The target is the CRISPR-associated protein Csx16 from Gammaproteobacteria: MAVWFVSRHQGAIDWIKTQNIHIDHWVSHLEIDRIQANDIVIGTLPLHMVAQICEKGARFYCLSINLQESLRGQELTASQLAVQQCGLQPFFVKKL

The starting binder is a nanobody: EVQLVESGGGLVQAGGSLRLSCVASGITISGYAMAWYRQPPGNERDWVATILGRFPTYADSVKGRFTVSRDNAKNTLYLQMNSLEPEDTATYYCWDFRNKIWGQGTLVTVSS

This is the structural model for those sequences.
């Protein structure tokens, strides 16, 4: 039963380190075959991958920080607001 | 030595409430991922709730009735169980994702 963090984005990595959460596996992409029941997966992933995680009996937390990346480097105020809106939201996704 | 000890189990009538405690020693649990599981008699251990930092998640069967929380000053994880039902009867265990350890369990019996 392990905690996975899945991201290529340094901003996401920096933010999660401020949350005081122990991470077992830091990966840039998820290999679904490595996920076991009762694992925790944190990241921003396509719905079909989240459905596969949930089907395996793992728990998924969506990391919400990349929606405002288009404003990065252009407006510090917008970037500050985007960072302030960062969070972890649990999701259960089932493929119909 | 790292140890988790659950307490607060007992016999309760349907519709009642209990608060379970999981006291950690030898580690600090603040900000770490921890979970509650339960094992009904004759069944496998089922997930109940997880707290990931400040972000809780619940099994559908307990959502709205159970609340997981943490008291950093007491190094204690809690499970507040309200509106208890006979199907909530189980031994309840806490799990620490960092140290990969279980507690010893506390028995909850819900009578109708």
């Amino acid at each position: 039963m392990a905690v996975w963090f899945v991201s290529r984005h340094q901003g996401a990595i920096d933010w999660i380190k401020t949350q005081n959460i122990h991470i077992d596996h830091w990966v840039s992409h998820l290999e679904i075959d490595r996920i076991q029941a009762n694992d925790i997966v944190i990241g921003t992933l396509p719905l079909h991958m989240v459905a596969q995680i949930c089907e395996k009996g793992a728990r998924f937390y969506c990391l919400s920080i990349n929606l405002q990346e288009s404003l990065r480097g252009q407006e510090l105020t917008a970037s500050q607001l985007a960072v302030q809106q960062c969070g972890l939201q649990p999701f259960f996704v089932k493929k119909l | 030595e790292v140890q988790l000890v659950e307490s607060g189990g007992g016999l309760v009538q349907a519709g009642g409430s209990l608060r379970l405690s999981c006291v950690a020693s030898g580690i600090t649990i603040s900000g770490y991922a921890m979970a509650w599981y339960r094992q009904p008699p004759g069944n496998e251990r089922d997930w109940v709730a997880t707290i990931l930092g400040r972000f809780p998640t619940y099994a559908d069967s307990v959502k709205g009735r159970f609340t997981v929380s943490r008291d950093n000053a007491k190094n204690t994880l809690y499970l507040q169980m309200n509106s208890l039902e006979p199907e909530d009867t189980a031994t309840y265990y806490c799990w620490d994702f960092r140290n990969k350890i279980w507690g010893q369990g506390t028995l909850v019996t819900v009578s109708s």

The site combines nonpolar side chains on the target's strands, including V3, I40, I42 and L88, with its N-terminal M1 and the loop around I21 and H22. The nanobody's CDR2 lies against target Y61 and its neighbours, while CDR3 and several framework aromatics gather around target M1. Numbering is sequential along each chain and follows no antibody scheme. All structures and outcomes here come from comparing computed models, with nothing measured.

What happens when T57D puts an acid into CDR2? The mutation is predicted to boost binding, and this mutant becomes the best design so far. Threonine hydrogen-bonds to target Y61 and rests against P90, whereas aspartate keeps only the P90 contact, so the contacts do not explain the gain.

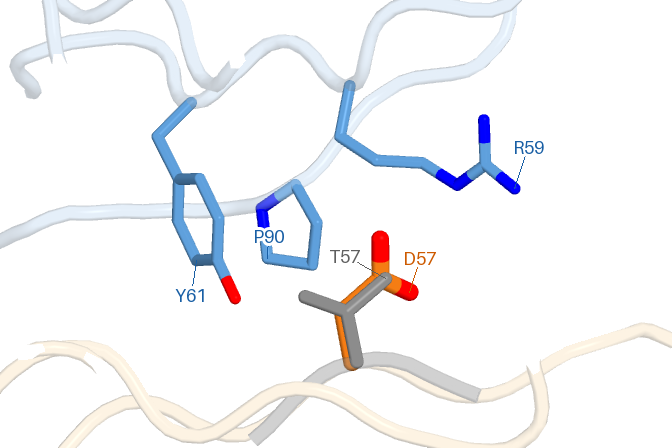
T57D beside target R59, Y61 and P90, with the old side chain gray, the new one orange and target residues blue. Here and below, any dashes link polar atoms that lie close in one sampled model; some don't hold up in repeat predictions, and the text doesn't count them.

How does L52G, also in CDR2, fare? It is strongly disfavored by the calculation, and leucine stays. Binder L52 sits among target I21, I42, Y61 and L88, and with glycine the model finds no reliable placement for the nanobody. The leucine probably anchors CDR2 in this hydrophobic patch.

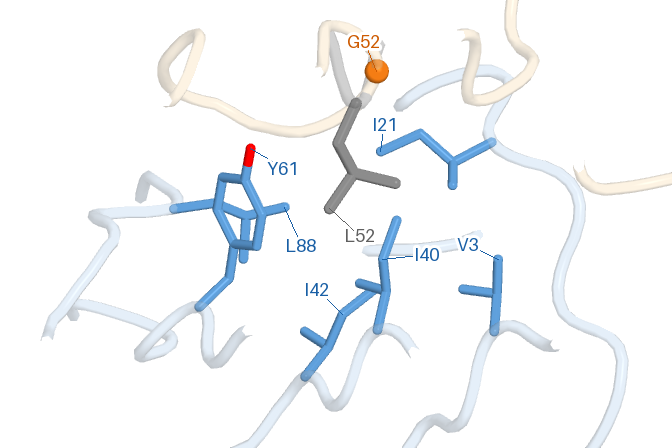
L52G laid onto the earlier pose, with target V3, I21, I40, I42, Y61 and L88.

What if F55Y and D57N in CDR2 come together with F97Y in CDR3? The modelled interaction gets stronger, and all three are carried forward. Binder Y55 keeps its contacts with target G87 and L88 and its backbone hydrogen bond to Y61, and also reaches W15. Binder N57 touches target Y61 as well as P90.

Binder Y97 still lies against target M1, V3 and I40, adding A2 and a hydrogen bond to the backbone of N38, a bond that phenylalanine's ring cannot offer. Framework Y37 also gains a hydrogen bond to target R59. The benefit cannot be assigned to any one mutation.

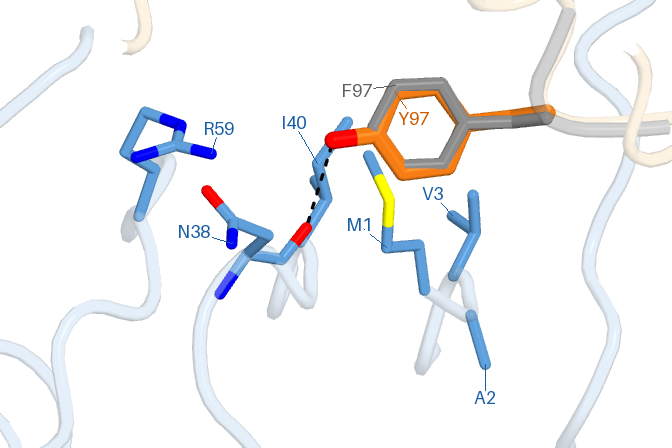
F97Y among target M1, A2, V3, N38, I40 and R59.

What comes of changing each CDR at once with S30D, N57S and R98H? Predicted binding is about the same, and none is kept. Binder D30 turns a glancing contact with target N20 into a hydrogen bond. Binder S57 preserves the contacts with target Y61 and P90, as H98 does with target H22. An added hydrogen bond need not bring a net gain.

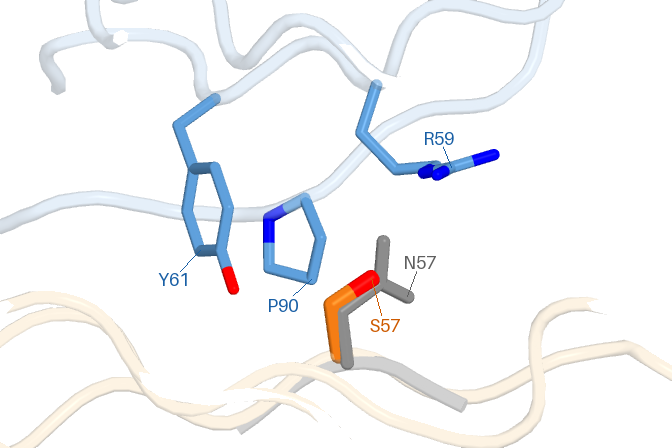
N57S beside target R59, Y61 and P90.

How does the calculation treat Y97S in CDR3? It disfavors the mutant, so tyrosine remains. Serine touches only target M1, giving up A2, V3, I40 and the bond to the N38 backbone. Binder Y37 and K100 also lose their hydrogen bonds to target R59 and M1, respectively. A hydroxyl on so short a side chain apparently cannot stand in for one carried by a ring.

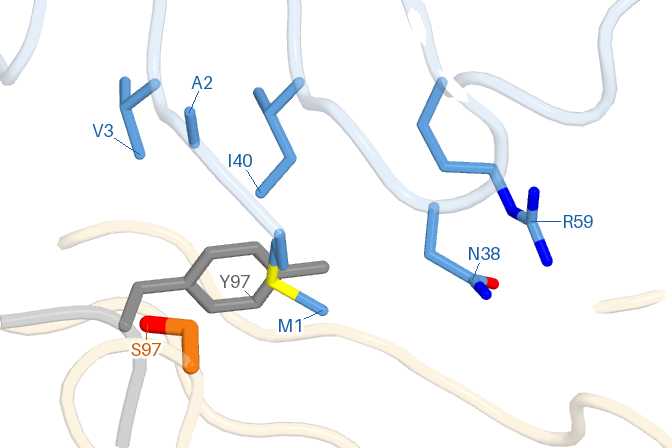
Y97S with target M1, A2, V3, N38, I40 and R59.

And what does S30L do in CDR1? It is predicted to boost binding and joins the best design so far. Serine only grazes target N20, and leucine has no lasting contact with the target at all. Nearby binder Y32 gains a contact with target I21, so the effect may be indirect, through the way CDR1 settles.

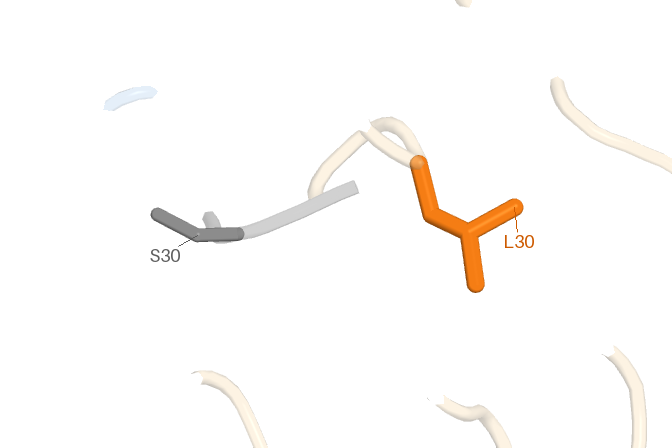
S30L with the old binder laid onto the new pose and no target residue near enough to draw.

What follows when Y97I trades a ring for a branched side chain? The modelled interaction gets much weaker, and the mutation is dropped. Like serine, isoleucine retains target M1 but loses A2, V3, I40 and the N38 hydrogen bond. Hydrophobic character alone seems insufficient without the reach and shape of the ring.

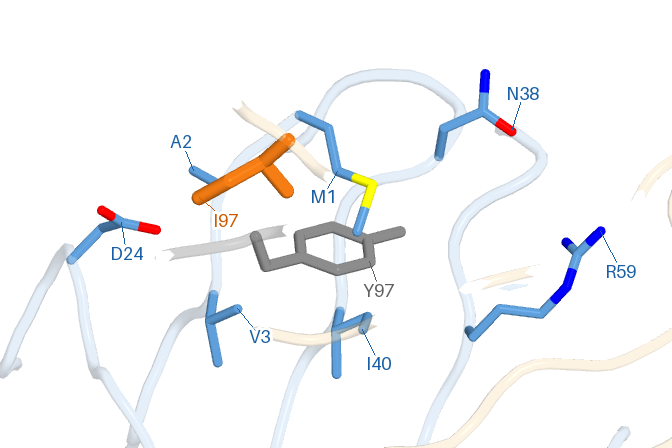
Y97I with target M1, A2, V3, D24, N38, I40 and R59.

Does Y32H in CDR1 make a difference? The calculation shows no clear preference, so Y32 stays. Histidine gives up tyrosine's contacts with target N20 and I21, while binder G31 and R98 gain hydrogen bonds to target H22. These gains may offset the loss.

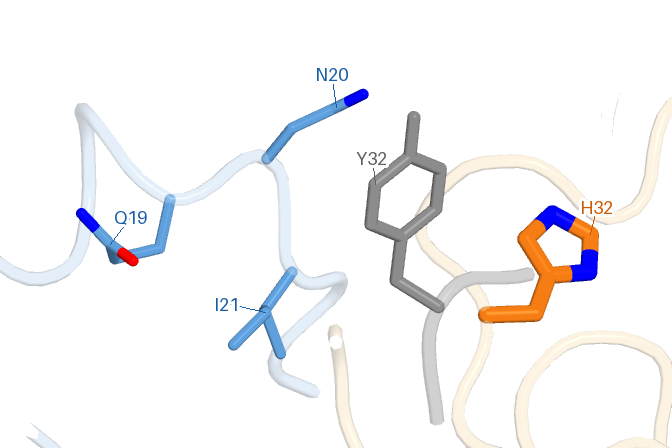
Y32H near target Q19, N20 and I21.

What about Y32L in CDR1 combined with T50M and L52G in CDR2? The set is predicted to diminish binding greatly and is discarded. Before the change, binder Y32 meets target N20 and I21, binder T50 meets target I40, and binder L52 occupies the hydrophobic patch. Afterwards, no dependable complex emerges. L52G does the same alone and may be enough to explain this, leaving the other mutations unjudged.

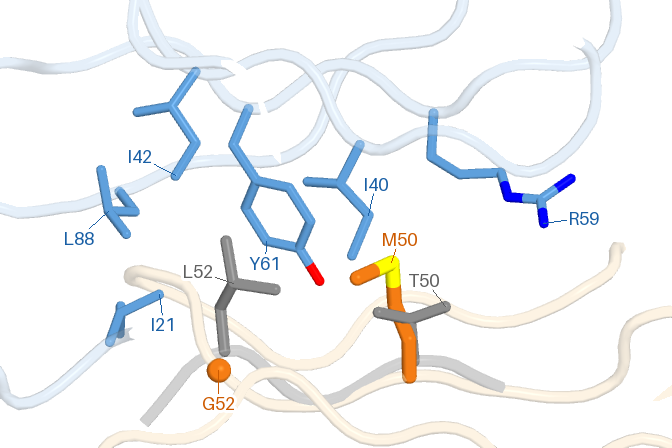
L52G and T50M laid onto the earlier pose, with target I21, I40, I42, R59, Y61 and L88.

What happens if G53N adds a side chain to CDR2? The modelled interaction is essentially unchanged, and glycine is retained. Where glycine just brushes target I21, asparagine rests against it and hydrogen-bonds to Q19. Binder L52 loses its own contact with I21, however, so one contact may simply be replacing another.

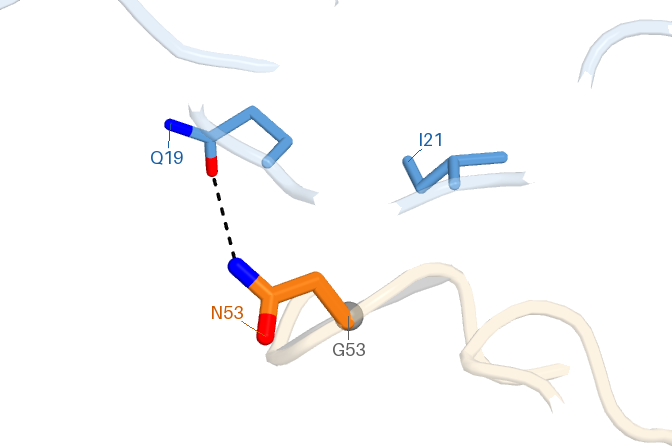
G53N beside target Q19 and I21.

How does the L52A mutant compare? The calculation heavily disfavors it, and it is set aside. Leucine spans target I21, I40, I42, Y61 and L88, while the alanine mutant cannot be placed with confidence. A methyl group is presumably too small to bridge that surface.

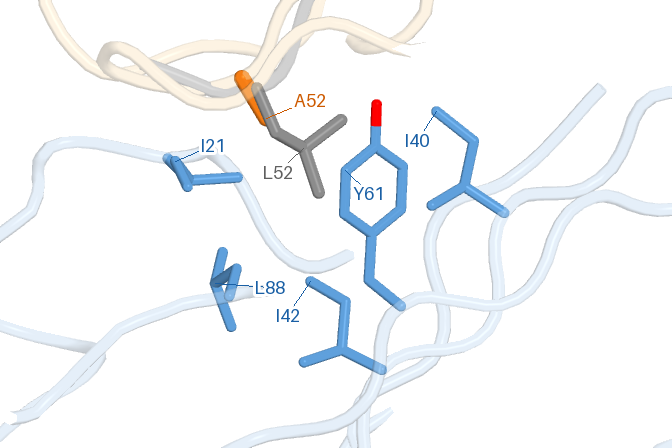
L52A laid onto the earlier pose, facing target I21, I40, I42, Y61 and L88.

And with a polar residue there, in L52S? The modelled interaction again gets far weaker, so leucine stays. No trustworthy arrangement of the two proteins is found. Serine is short, and its hydroxyl is probably a poor match for the largely nonpolar surface that leucine covers.

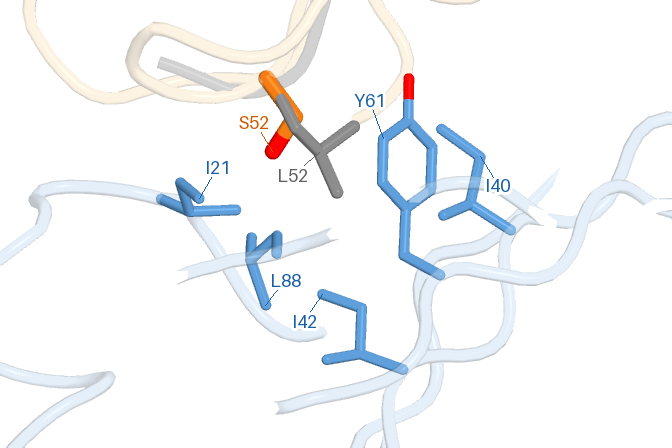
L52S laid onto the earlier pose, facing target I21, I40, I42, Y61 and L88.

What is the joint effect of G53F, Y55N and Y97V? They are predicted to diminish binding sharply, and none is adopted. The nanobody sits differently, with its F53 against target I40 and R59. Binder residue 55 leaves target Y61, G87 and L88 for V3 and the H22 backbone, and binder V97 merely skims target Q19. Losing the ring at 97 plausibly contributes, given the earlier single mutants, but the three effects cannot be separated.

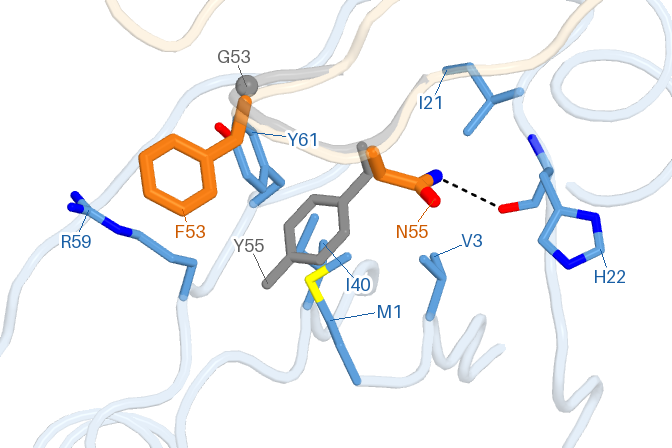
Y55N and G53F with the old binder laid onto the new pose, near target M1, V3, I21, H22, I40, R59 and Y61.

Does removing a CDR3 charge with R98M matter? Predicted binding holds about level, and arginine is kept. Both side chains lie against target H22, as histidine at this position does too, suggesting that this contact does not depend on a positive charge.

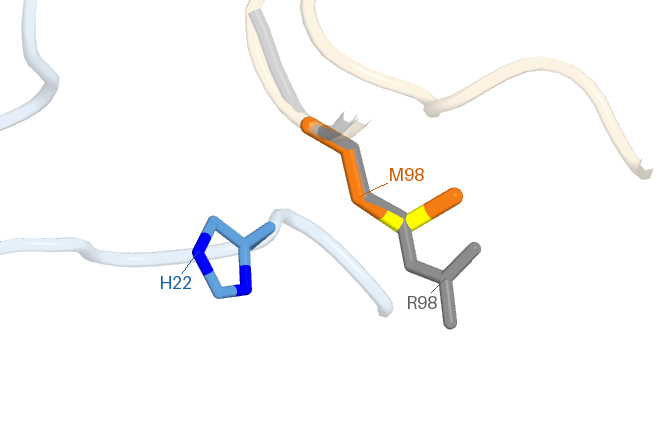
R98M next to target H22.

Where does T50L in CDR2 leave the design? The calculation rates it about the same, so T50 remains. Leucine keeps threonine's contact with target I40 and extends to R59 and Y61. The contacts do not show why this wider reach brings no benefit.

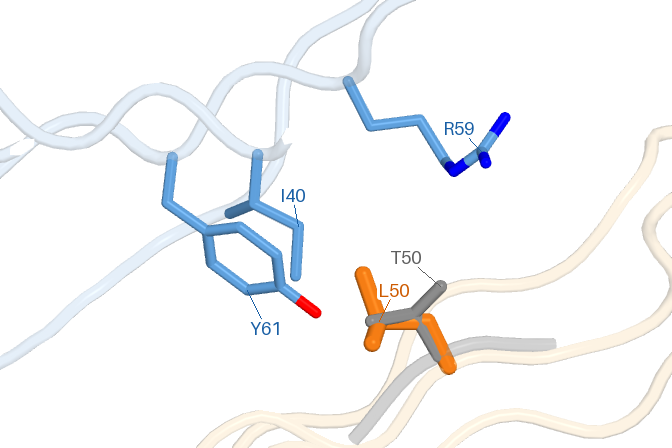
T50L with target I40, R59 and Y61.

What does a larger side chain do in L52Y? The mutation is strongly disfavored by the calculation and is not retained. Tyrosine keeps target I21, I42, Y61 and L88, and adds V3 and a hydrogen bond to the H22 backbone. Yet it loses I40, and binder Y97 loses target A2. The ring may fit the patch poorly enough to disturb the neighbouring interface.

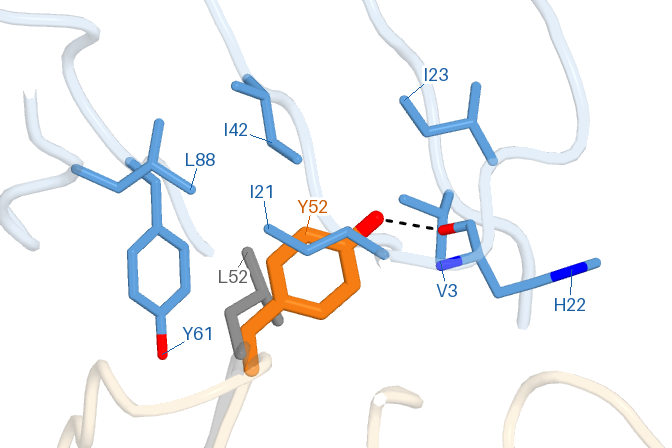
L52Y among target V3, I21, H22, I23, I42, Y61 and L88.

What results from joining I51M in CDR2 with Y97K and R98I in CDR3? The mutant is predicted to diminish binding greatly, and the best design so far stands. Beforehand, binder I51 only grazes target Y61, binder Y97 covers the surface from target M1 to I40, and binder R98 rests on target H22. With the mutations, the model cannot settle on a position for the nanobody. A charged lysine in place of the ring at 97 is the likeliest cause, though it is not tested alone.

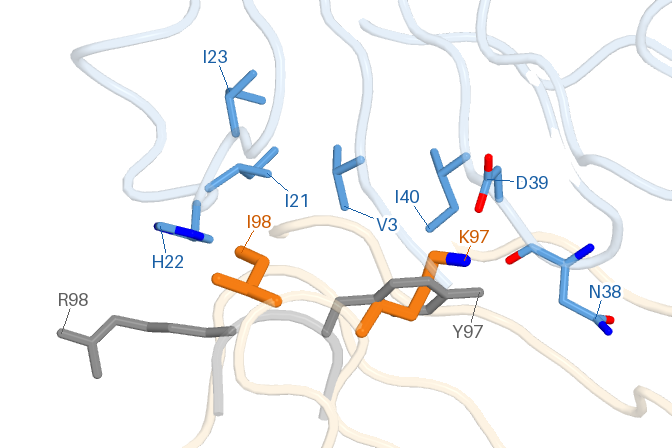
Y97K and R98I laid onto the earlier pose, with target V3, I21, H22, I23, N38, D39 and I40.

How does L52F behave? The modelled interaction gets much weaker than with leucine, which stays. Like tyrosine at this position, phenylalanine exchanges target I40 for V3. Binder Y97 again loses target A2, and binder Y55 loses its backbone hydrogen bond to target Y61. Since both aromatics fare badly, their bulk or flat shape is a likelier cause than tyrosine's hydroxyl.

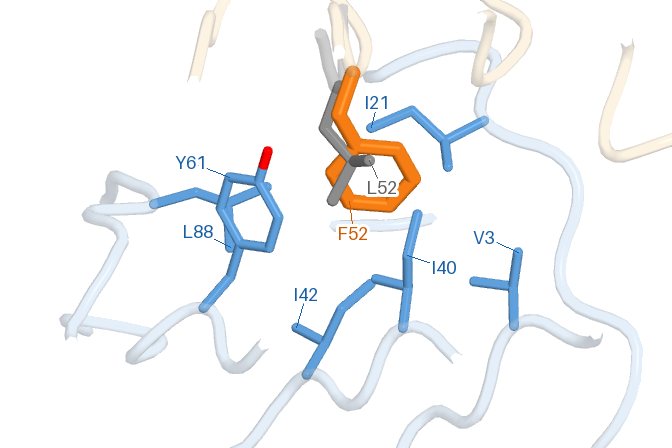
L52F among target V3, I21, I40, I42, Y61 and L88.

The best design overall differs from the start by S30L, F55Y, T57N and F97Y. It is predicted to bind far better, with a confidently modelled interface, and its sequence is: EVQLVESGGGLVQAGGSLRLSCVASGITILGYAMAWYRQPPGNERDWVATILGRYPNYADSVKGRFTVSRDNAKNTLYLQMNSLEPEDTATYYCWDYRNKIWGQGTLVTVSS

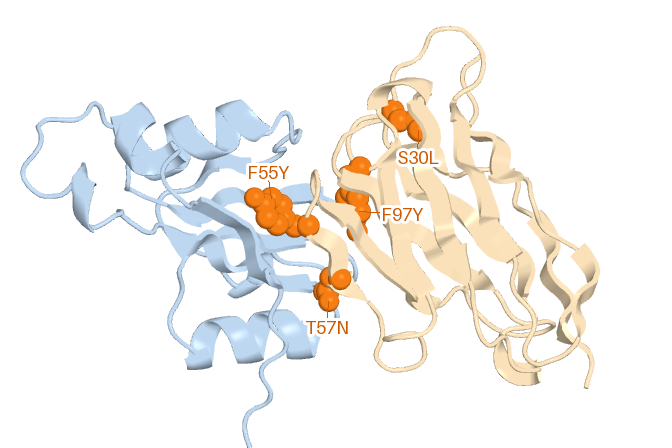
The whole final complex, with the target pale blue, the binder pale orange and the side chains that differ from the start as orange spheres.

So what does this target want from a binder? The predictions favor two anchors. One is leucine at binder position 52, set among target I21, I40, I42, Y61 and L88, where the small glycine, alanine and serine and the bulky phenylalanine and tyrosine are all strongly disfavored. The other is an aromatic ring at binder position 97 against target M1, V3 and I40, with tyrosine also reaching A2 and the N38 backbone. The calculation argues against serine or isoleucine there, and against the combinations carrying valine or lysine.

Around these anchors, the favored design has tyrosine at 55 against target G87 and L88 and a small polar residue at 57 beside target P90. Its Y37, W95 and W102 gather around target M1, its W47 lies on target R59, and its K100 forms a salt bridge with target D24, though no mutant tests those five. Leucine is favored over serine at binder position 30 without any steady contact. Binder positions 32, 50, 53 and 98 each tolerate a substitution, but the extra contacts gained at 50 and 53 bring no predicted benefit, so the fit at 52 and 97 is the thing to protect.